An arginine juts from one helix of the target, an HPt domain-containing protein from Nitrospirota, offering both a positive charge and a long stem to pack against. Beside it lies a hydrophobic patch edged with glutamates.

Target sequence: MTDEISFTEEEMQELKKAFFDEAYEILQSLGKEMENLEAEREQEDALKKIQRFYHTIKGNARAMGFTNLSTLSLNAEALLKAIQETPRDVDQDLRELMSAINDSLLQYLDGHHSGSEVQLDEGLVGRIEAYRDPSGGSATKT

Starting minibinder, 66 residues: SEKEEKEIKIIILIEKAISFASDVISELEDDDGDDDPVDDIIDILDFILKKVFVKLDEDEEEEEEE

Here is the predicted structure of the unmutated complex.
Amino acid sequence: MTDEISFTEEEMQELKKAFFDEAYEILQSLGKEMENLEAEREQEDALKKIQRFYHTIKGNARAMGFTNLSTLSLNAEALLKAIQETPRDVDQDLRELMSAINDSLLQYLDGHHSGSEVQLDEGLVGRIEAYRDPSGGSATKT
Amino acid sequence: SEKEEKEIKIIILIEKAISFASDVISELEDDDGDDDPVDDIIDILDFILKKVFVKLDEDEEEEEEE
């Protein structure tokens, strides 16, 4: 037996299809949970589900080599974990940040699906890092 | 023969999945913060095995548990 253990083109296309099908379903579910956050309804449960969704996107994107997706999802997962470990109000700034994250995830996903390349928004990653560390000099609007 | 053919396909897919995951894991040696390589391995294998393997014929009845 030689080193013949690679996916064929057909098998890779099946894997890609499964990835995209699940990823789009997850993004739709994220939108539903964002509605719960905006309605202040079952926010603790919504945060848990959203964190799990980011975790799943991260793992799946790593398996496919989609680095922009996996990097943003890693940072998004860490954000949700930090908020739940040191509970904070789900304010409008957080909801806007999460909406921006979800919009970028969709944009990256569409890019990979169509064969286009979309670059990771490093500014968005910086916003996530700043929000995770509220003692790190977050600018106050007053 | 059909059973034997199916079993051979499954074994080959498992070997391909392990090889693919190994390649992906070697790319994760870059530090991404709080990554745990063991958890990443499990997540990658779980995705590949659940999504690529055809379980159509064998597990359809189990979805009625709900």

That arginine is Arg62, and the binder meets it with Asp32, Asp35 and Asp40. The binder's first helix lies against the target's Phe7 and Glu11, while its second crosses the target's Leu15, Phe19, Asn60 and Ala63. All structures here are modeled, so every effect on binding is a prediction rather than a measurement. Each candidate mutates the baseline, the best binder so far.

## Candidate 1

What is the verdict on L13F, D35W and D40Y: tighter, looser or the same?

Prediction: About the same, so the baseline stays. The binder's Phe13 packs on the target's Phe7 instead of Glu11. Both aspartates give up salt bridges to the target's Arg62, which the tyrosine leans on and the tryptophan only grazes. Gains and losses may cancel.

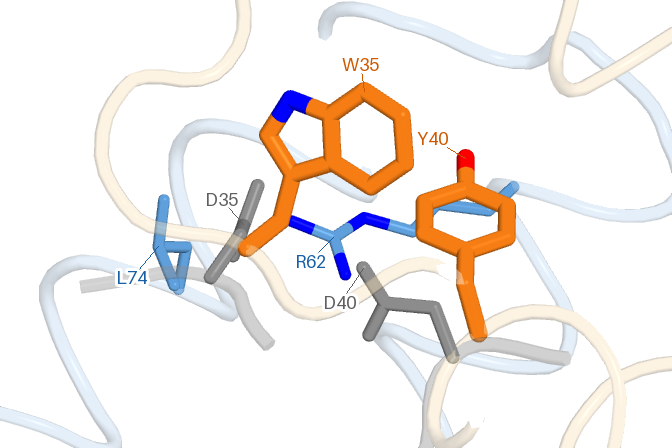
D40Y and D35W near the target's Arg62 and Leu74, with old side chains gray, new ones orange and target residues blue. Only one of the repeated predictions is pictured each time, with dashes for its possible hydrogen bonds; the discussion ignores those that don't recur across predictions.

## Candidate 2

Is F47Q, in the second helix, worth making?

Prediction: Probably not; binding is expected to fall. The binder's Phe47 packs on the target's Leu15, Phe19 and Asn60, and with glutamine no reliable pose emerges. Removing the ring with nothing to replace it probably leaves this patch uncovered.

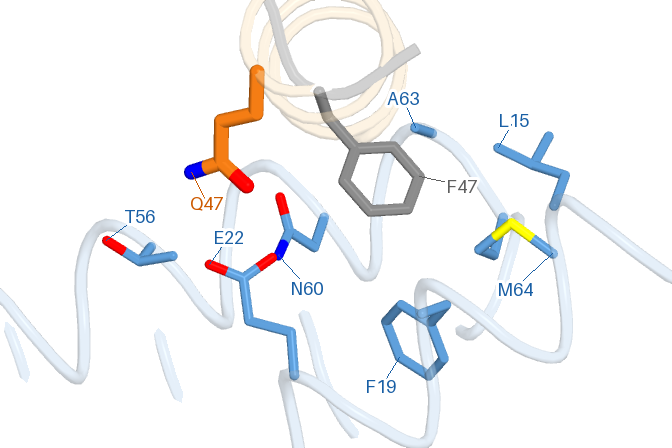
F47Q, laid onto the baseline's pose, near the target's Leu15, Phe19 and Asn60.

## Candidate 3

Do F20R, E29K and I48L sacrifice binding strength?

Prediction: No, strength improves, and this becomes the baseline. Like the phenylalanine before it, the binder's Arg20 packs on the target's Phe7 and Met12; it leaves Leu15 but hydrogen-bonds to the backbone of Ala63 and Met64. Arginine plausibly suits this spot because its stem is greasy and its tip can reach carbonyls at a helix end. Binder position 48 shifts from the target's Phe7 toward Leu15 and Ala63, while position 29 makes no steady contact.

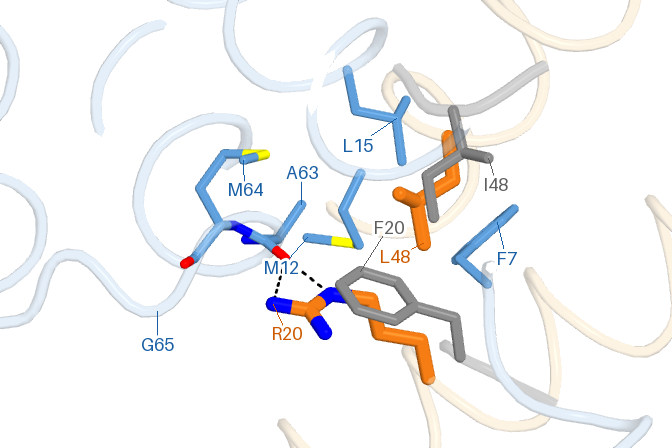
F20R and I48L among the target's Phe7, Met12, Leu15, Ala63 and Met64.

## Candidate 4

Suppose we introduce I12L, L13F, A17S and G33S. What happens to binding?

Prediction: Binding increases, and all four are carried forward. The binder's Leu13 only brushed the target's Phe7 and Glu11, whereas Phe13 packs on both and on Leu15. The other new residues hardly meet the target. The larger ring is the likeliest contributor, though it brought no net gain alongside the mutations of candidate 1.

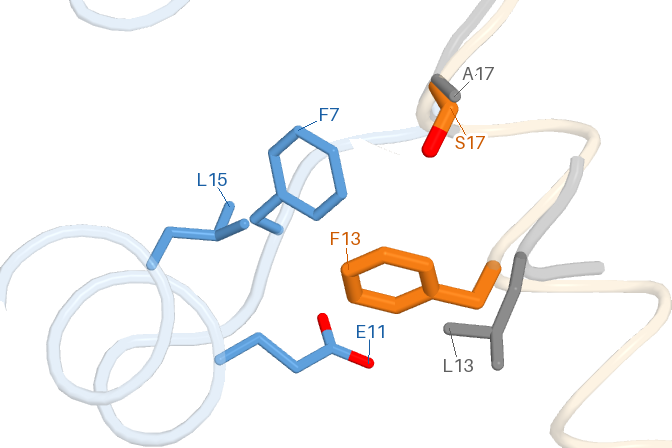
L13F and A17S beside the target's Phe7, Glu11 and Leu15.

## Candidate 5

Does binding survive L45A intact?

Prediction: No, it weakens sharply. Neither leucine nor alanine at this second-helix position touches the target steadily, so contacts do not explain the drop. The leucine may support the binder's own fold.

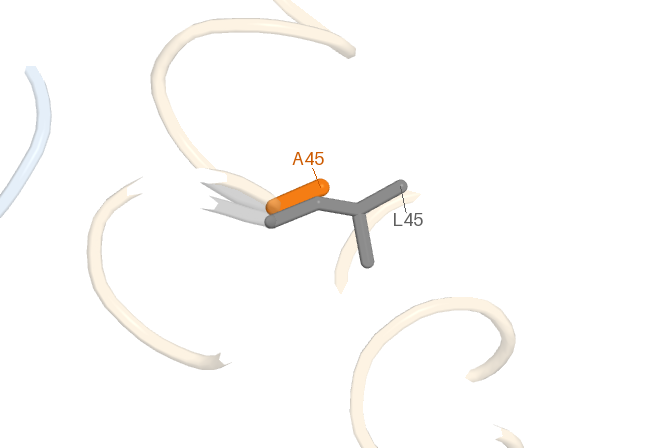
L45A, with no target residue close enough to draw.

## Candidate 6

Could V24T, D34E and F47P give the binder a tighter hold?

Prediction: No, a much looser one, with no dependable pose. In the baseline, Val24 rests on the target's Arg62, and Phe47 spans its Ala18, Phe19, Asn60, Ala63 and Met64. Proline removes that ring and tends to disrupt helices, making it the leading suspect.

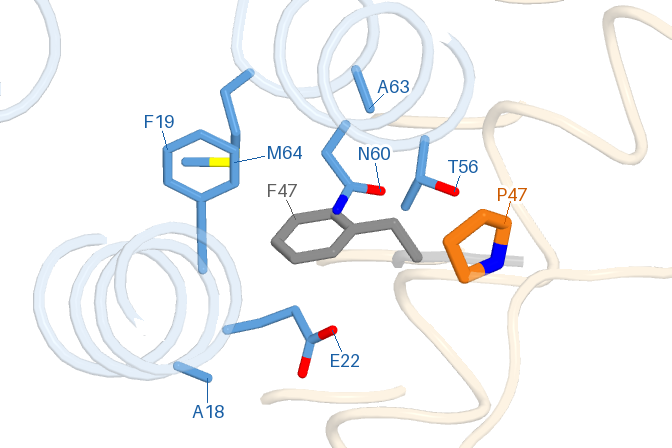
F47P near the target's Ala18, Phe19, Asn60 and Met64.

## Candidate 7

Tighter, looser or unchanged with E15D, K16I, L28M and D40E?

Prediction: Far looser, and the binder finds no convincing placement. Its Lys16 had lain along the target's Ile5, Ser6 and Phe7 and paired with Glu11, a salt bridge isoleucine cannot make. Binder positions 28 and 40 both touched the target's Arg62, so the blame may be shared.

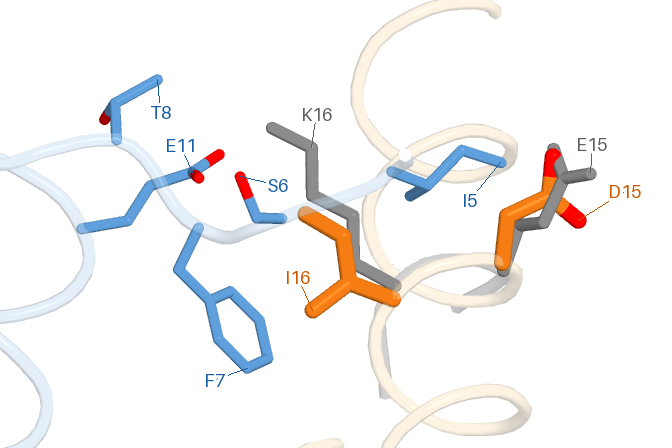
K16I and E15D, laid onto the baseline's pose, near the target's Ile5, Phe7 and Glu11.

## Candidate 8

Are F13L, V24I, L28M and F47Y worth trying together?

Prediction: Probably not; a loss of binding is expected. The binder's Tyr47 keeps much of the old packing and adds hydrogen bonds to the backbone of the target's Leu15 and Phe19. But the binder's Leu13 merely skims the target's Phe7 and Glu11, and Ile24 moves from Arg62 to Ala63. The lost ring at position 13 may outweigh the new bonds.

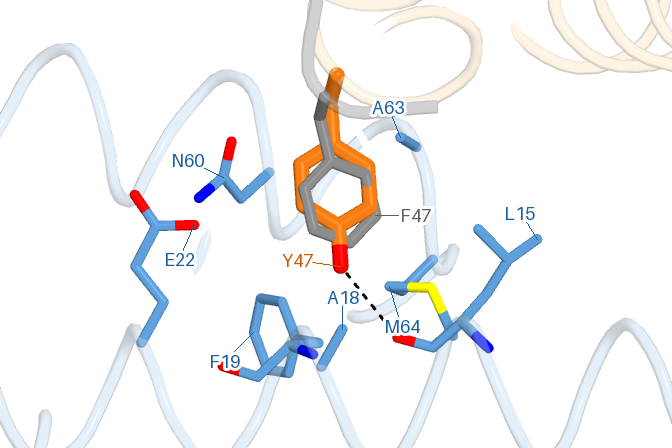
F47Y among the target's Leu15, Phe19, Asn60 and Met64.

## Candidate 9

Do F13V, R20W and L48I cost binding strength?

Prediction: Yes, a great deal, and the pose becomes uncertain. All three baseline residues pack on the target's Phe7, so that surface is disturbed from several sides. Tryptophan is also unlikely to reproduce the backbone hydrogen bonds of the binder's Arg20.

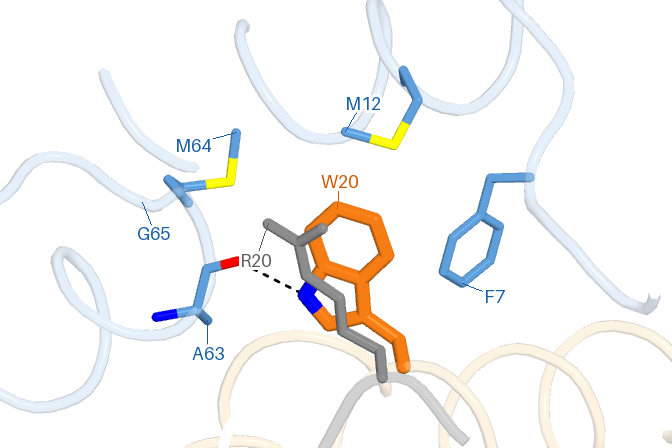
R20W near the target's Phe7, Met12, Ala63 and Met64.

## Candidate 10

If we make S19V, R20K and K55Y, how does binding respond?

Prediction: It decreases. The binder's Val19 gains packing on the target's Ile5, but Tyr55 forfeits a salt bridge to Glu14. The binder's Lys20 still lies on the target's Phe7 without bonding to the Ala63 and Met64 backbone, suggesting that charge alone cannot stand in for arginine's broad tip.

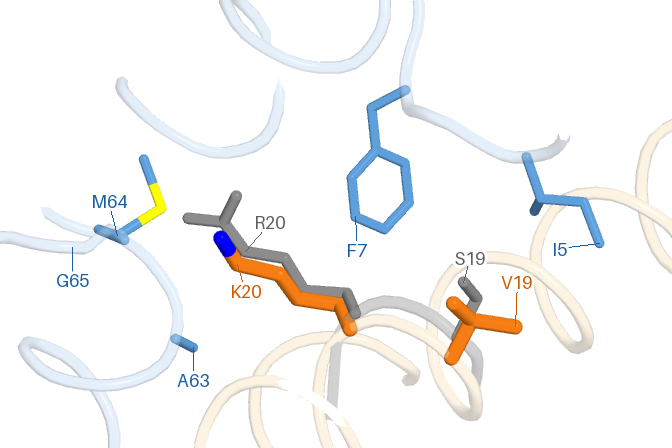
R20K and S19V near the target's Ile5, Phe7, Ala63 and Met64.

## Candidate 11

Does binding come through V24L, L28I, D34E and F47Y unharmed?

Prediction: No, it weakens greatly. The binder's Tyr47 again bonds to the backbone of the target's Leu15 and Phe19, Leu24 trades Arg62 for Ala63, and Glu34 pairs with Arg132. These contacts do not account for so large a fall, though burying tyrosine's hydroxyl may carry a cost.

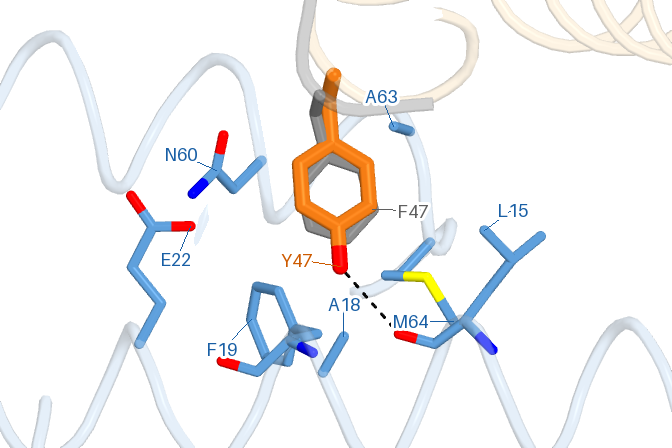
F47Y beside the target's Leu15, Phe19, Asn60 and Ala63.

## Candidate 12

Might K16Y, R20M and K55Y tighten the grip?

Prediction: No, it loosens drastically, leaving no trustworthy pose. The binder loses the lysines that paired with the target's Glu11 and Glu14, plus the arginine that bonded to its backbone. Stripping positive charge opposite an acidic surface is a plausible cause.

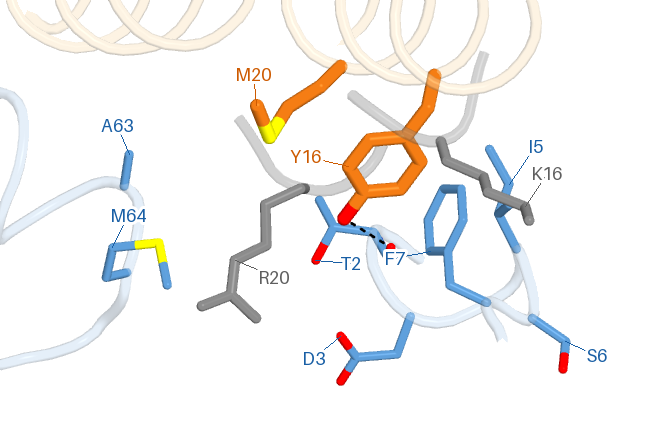
K16Y and R20M near the target's Ile5, Phe7, Ala63 and Met64.

## Candidate 13

How would you call F13E, R20Y and F47W: tighter, looser or the same?

Prediction: Much looser. The binder's Trp47 covers the hydrophobic patch and hydrogen-bonds to the target's Glu22, and Tyr20 keeps a bond to the Ala63 backbone. The binder's Glu13, however, replaces a well-packed ring with negative charge beside the target's Glu11, and repulsion probably contributes.

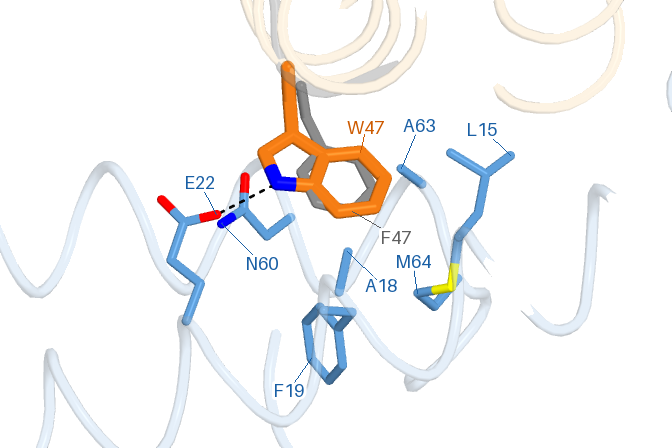
F47W among the target's Leu15, Phe19, Glu22 and Asn60.

## Candidate 14

Would F13A, R20S and D34S pay off?

Prediction: Probably not; binding is expected to drop. The binder's Ala13 loses steady contact, and Ser20 touches the target's Phe7 but no longer bonds to Ala63 or Met64. Both seem too short. In the loop, the binder's Asp32 gains hydrogen bonds to the target's Ser70 and Thr71, apparently too little compensation.

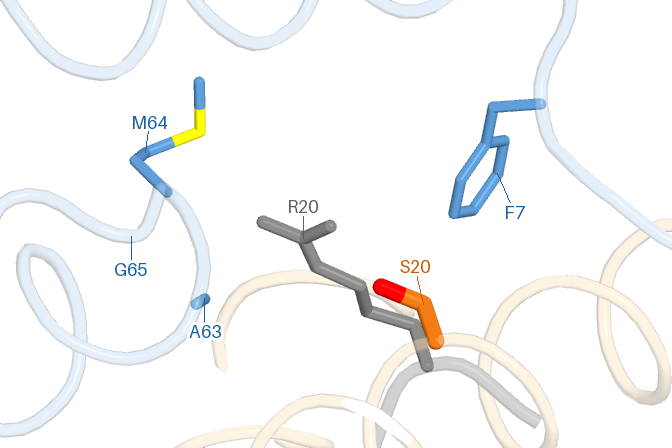
R20S near the target's Phe7, Ala63 and Met64.

## Candidate 15

Do I44V, F47S and K51F give up binding strength?

Prediction: No, strength rises, giving a new baseline. The binder's Lys51 packed only on the target's Ala18; Phe51 covers Ala18, Phe19, Asn60 and Met64, much as Phe47 did. The binder's small Ser47 hydrogen-bonds to the target's Asn60, and Val44 keeps its predecessor's contacts with Arg62 and Ala63. The ring has effectively moved one helical turn, which may be why losing Phe47 is tolerated here but not in candidate 2.

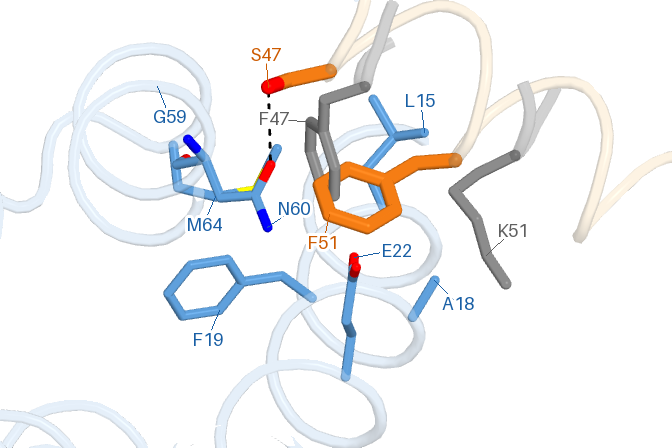
F47S and K51F against the target's Ala18, Phe19, Asn60 and Met64.

## Candidate 16

What becomes of binding with K16R, D32G and F51K?

Prediction: It falls steeply, and no pose is well defined. Neither binder position 47 nor 51 now offers a ring to the target's Phe19, a likely cause. The binder also loses the Asp32 side chain that bonded to the target's Thr71, so the conservative K16R cannot be judged separately.

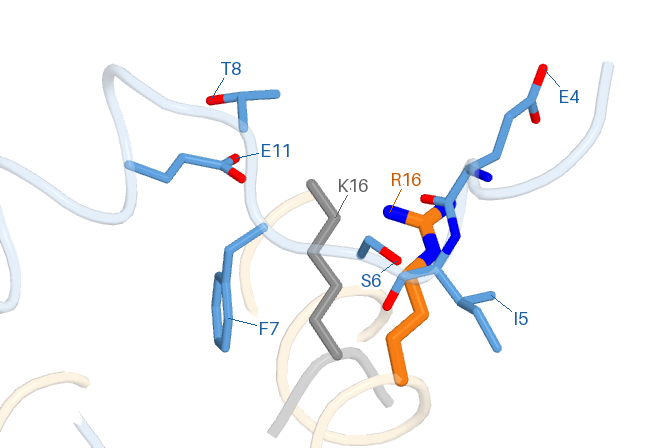
K16R, laid onto the baseline's pose, near the target's Ile5, Ser6, Phe7 and Glu11.

## Candidate 17

Is binding preserved through D43E?

Prediction: No, it weakens. The binder's Asp43 hydrogen-bonds to the target's His55; the longer glutamate instead forms salt bridges with Lys58 and Arg62 and packs on Gly59. The binder's Asp34 already pairs with both charges in the baseline, so the new bridges may add less than the lost bond gave.

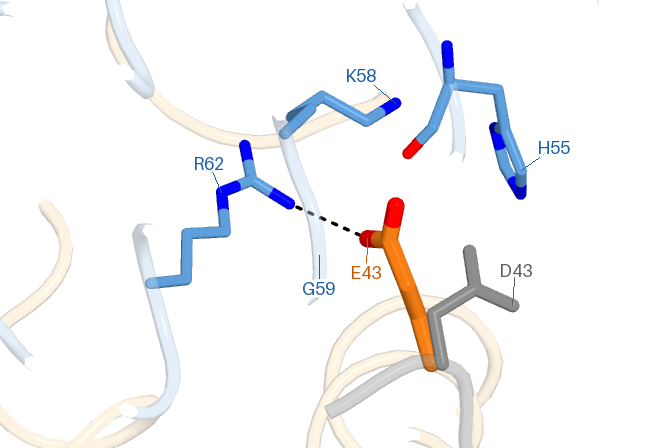
D43E among the target's His55, Lys58, Gly59 and Arg62.

## Candidate 18

Could D57A strengthen the binder's hold?

Prediction: Yes, the hold tightens, and the mutation is kept. Neither residue contacts the target steadily, although the binder's Phe13 regains packing on the target's Phe7, lost in candidate 15, and Phe51 reaches Leu15. The effect looks indirect: alanine may steady the second helix or ease repulsion in an acidic stretch.

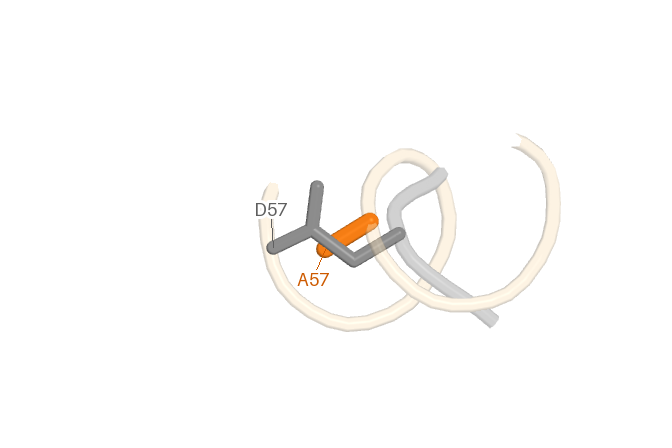
D57A, with no target residue near enough to show.

## What the target wants

Candidate 18 is the best overall, predicted to bind far better than the starting design, with a confidently modeled interface.

Final sequence: SEKEEKEIKIILFIEKSISRASDVISELKDDDSDDDPVDDIIDVLDSLLKFVFVKLAEDEEEEEEE

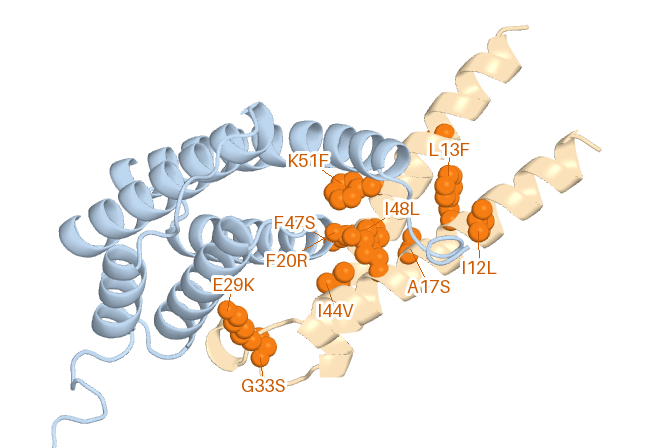
The final complex, with the target pale blue, the binder pale orange and side chains that differ from the start as orange spheres.

The predictions favor an aromatic ring over the target's Ala18, Phe19 and Met64, best supplied by Phe51 with a small, polar Ser47 bonding to Asn60. Around the target's Phe7, they favor phenylalanine at binder position 13 and arginine at 20, whose tip reaches the Ala63 backbone. The binder's Val24, Val44 and Leu48 supply modest hydrophobic packing on the target's Arg62 and Ala63. Most of these choices were tested in groups, so individual credit is inferred.

At the rim, the models favor complementary charge: the binder's Lys16, Lys50 and Lys55 face the target's Glu11, Glu22 and Glu14, while its Asp34 and Asp40 meet Arg62. Binder position 43 does better with a short aspartate, directed at the target's His55, than with glutamate.

The predictions argue against leaving the hydrophobic patch without a ring, putting an acid beside the target's Glu11, placing proline in the binder's second helix, or trimming its Leu45 to alanine. Even residues that make no steady contact can change predicted binding.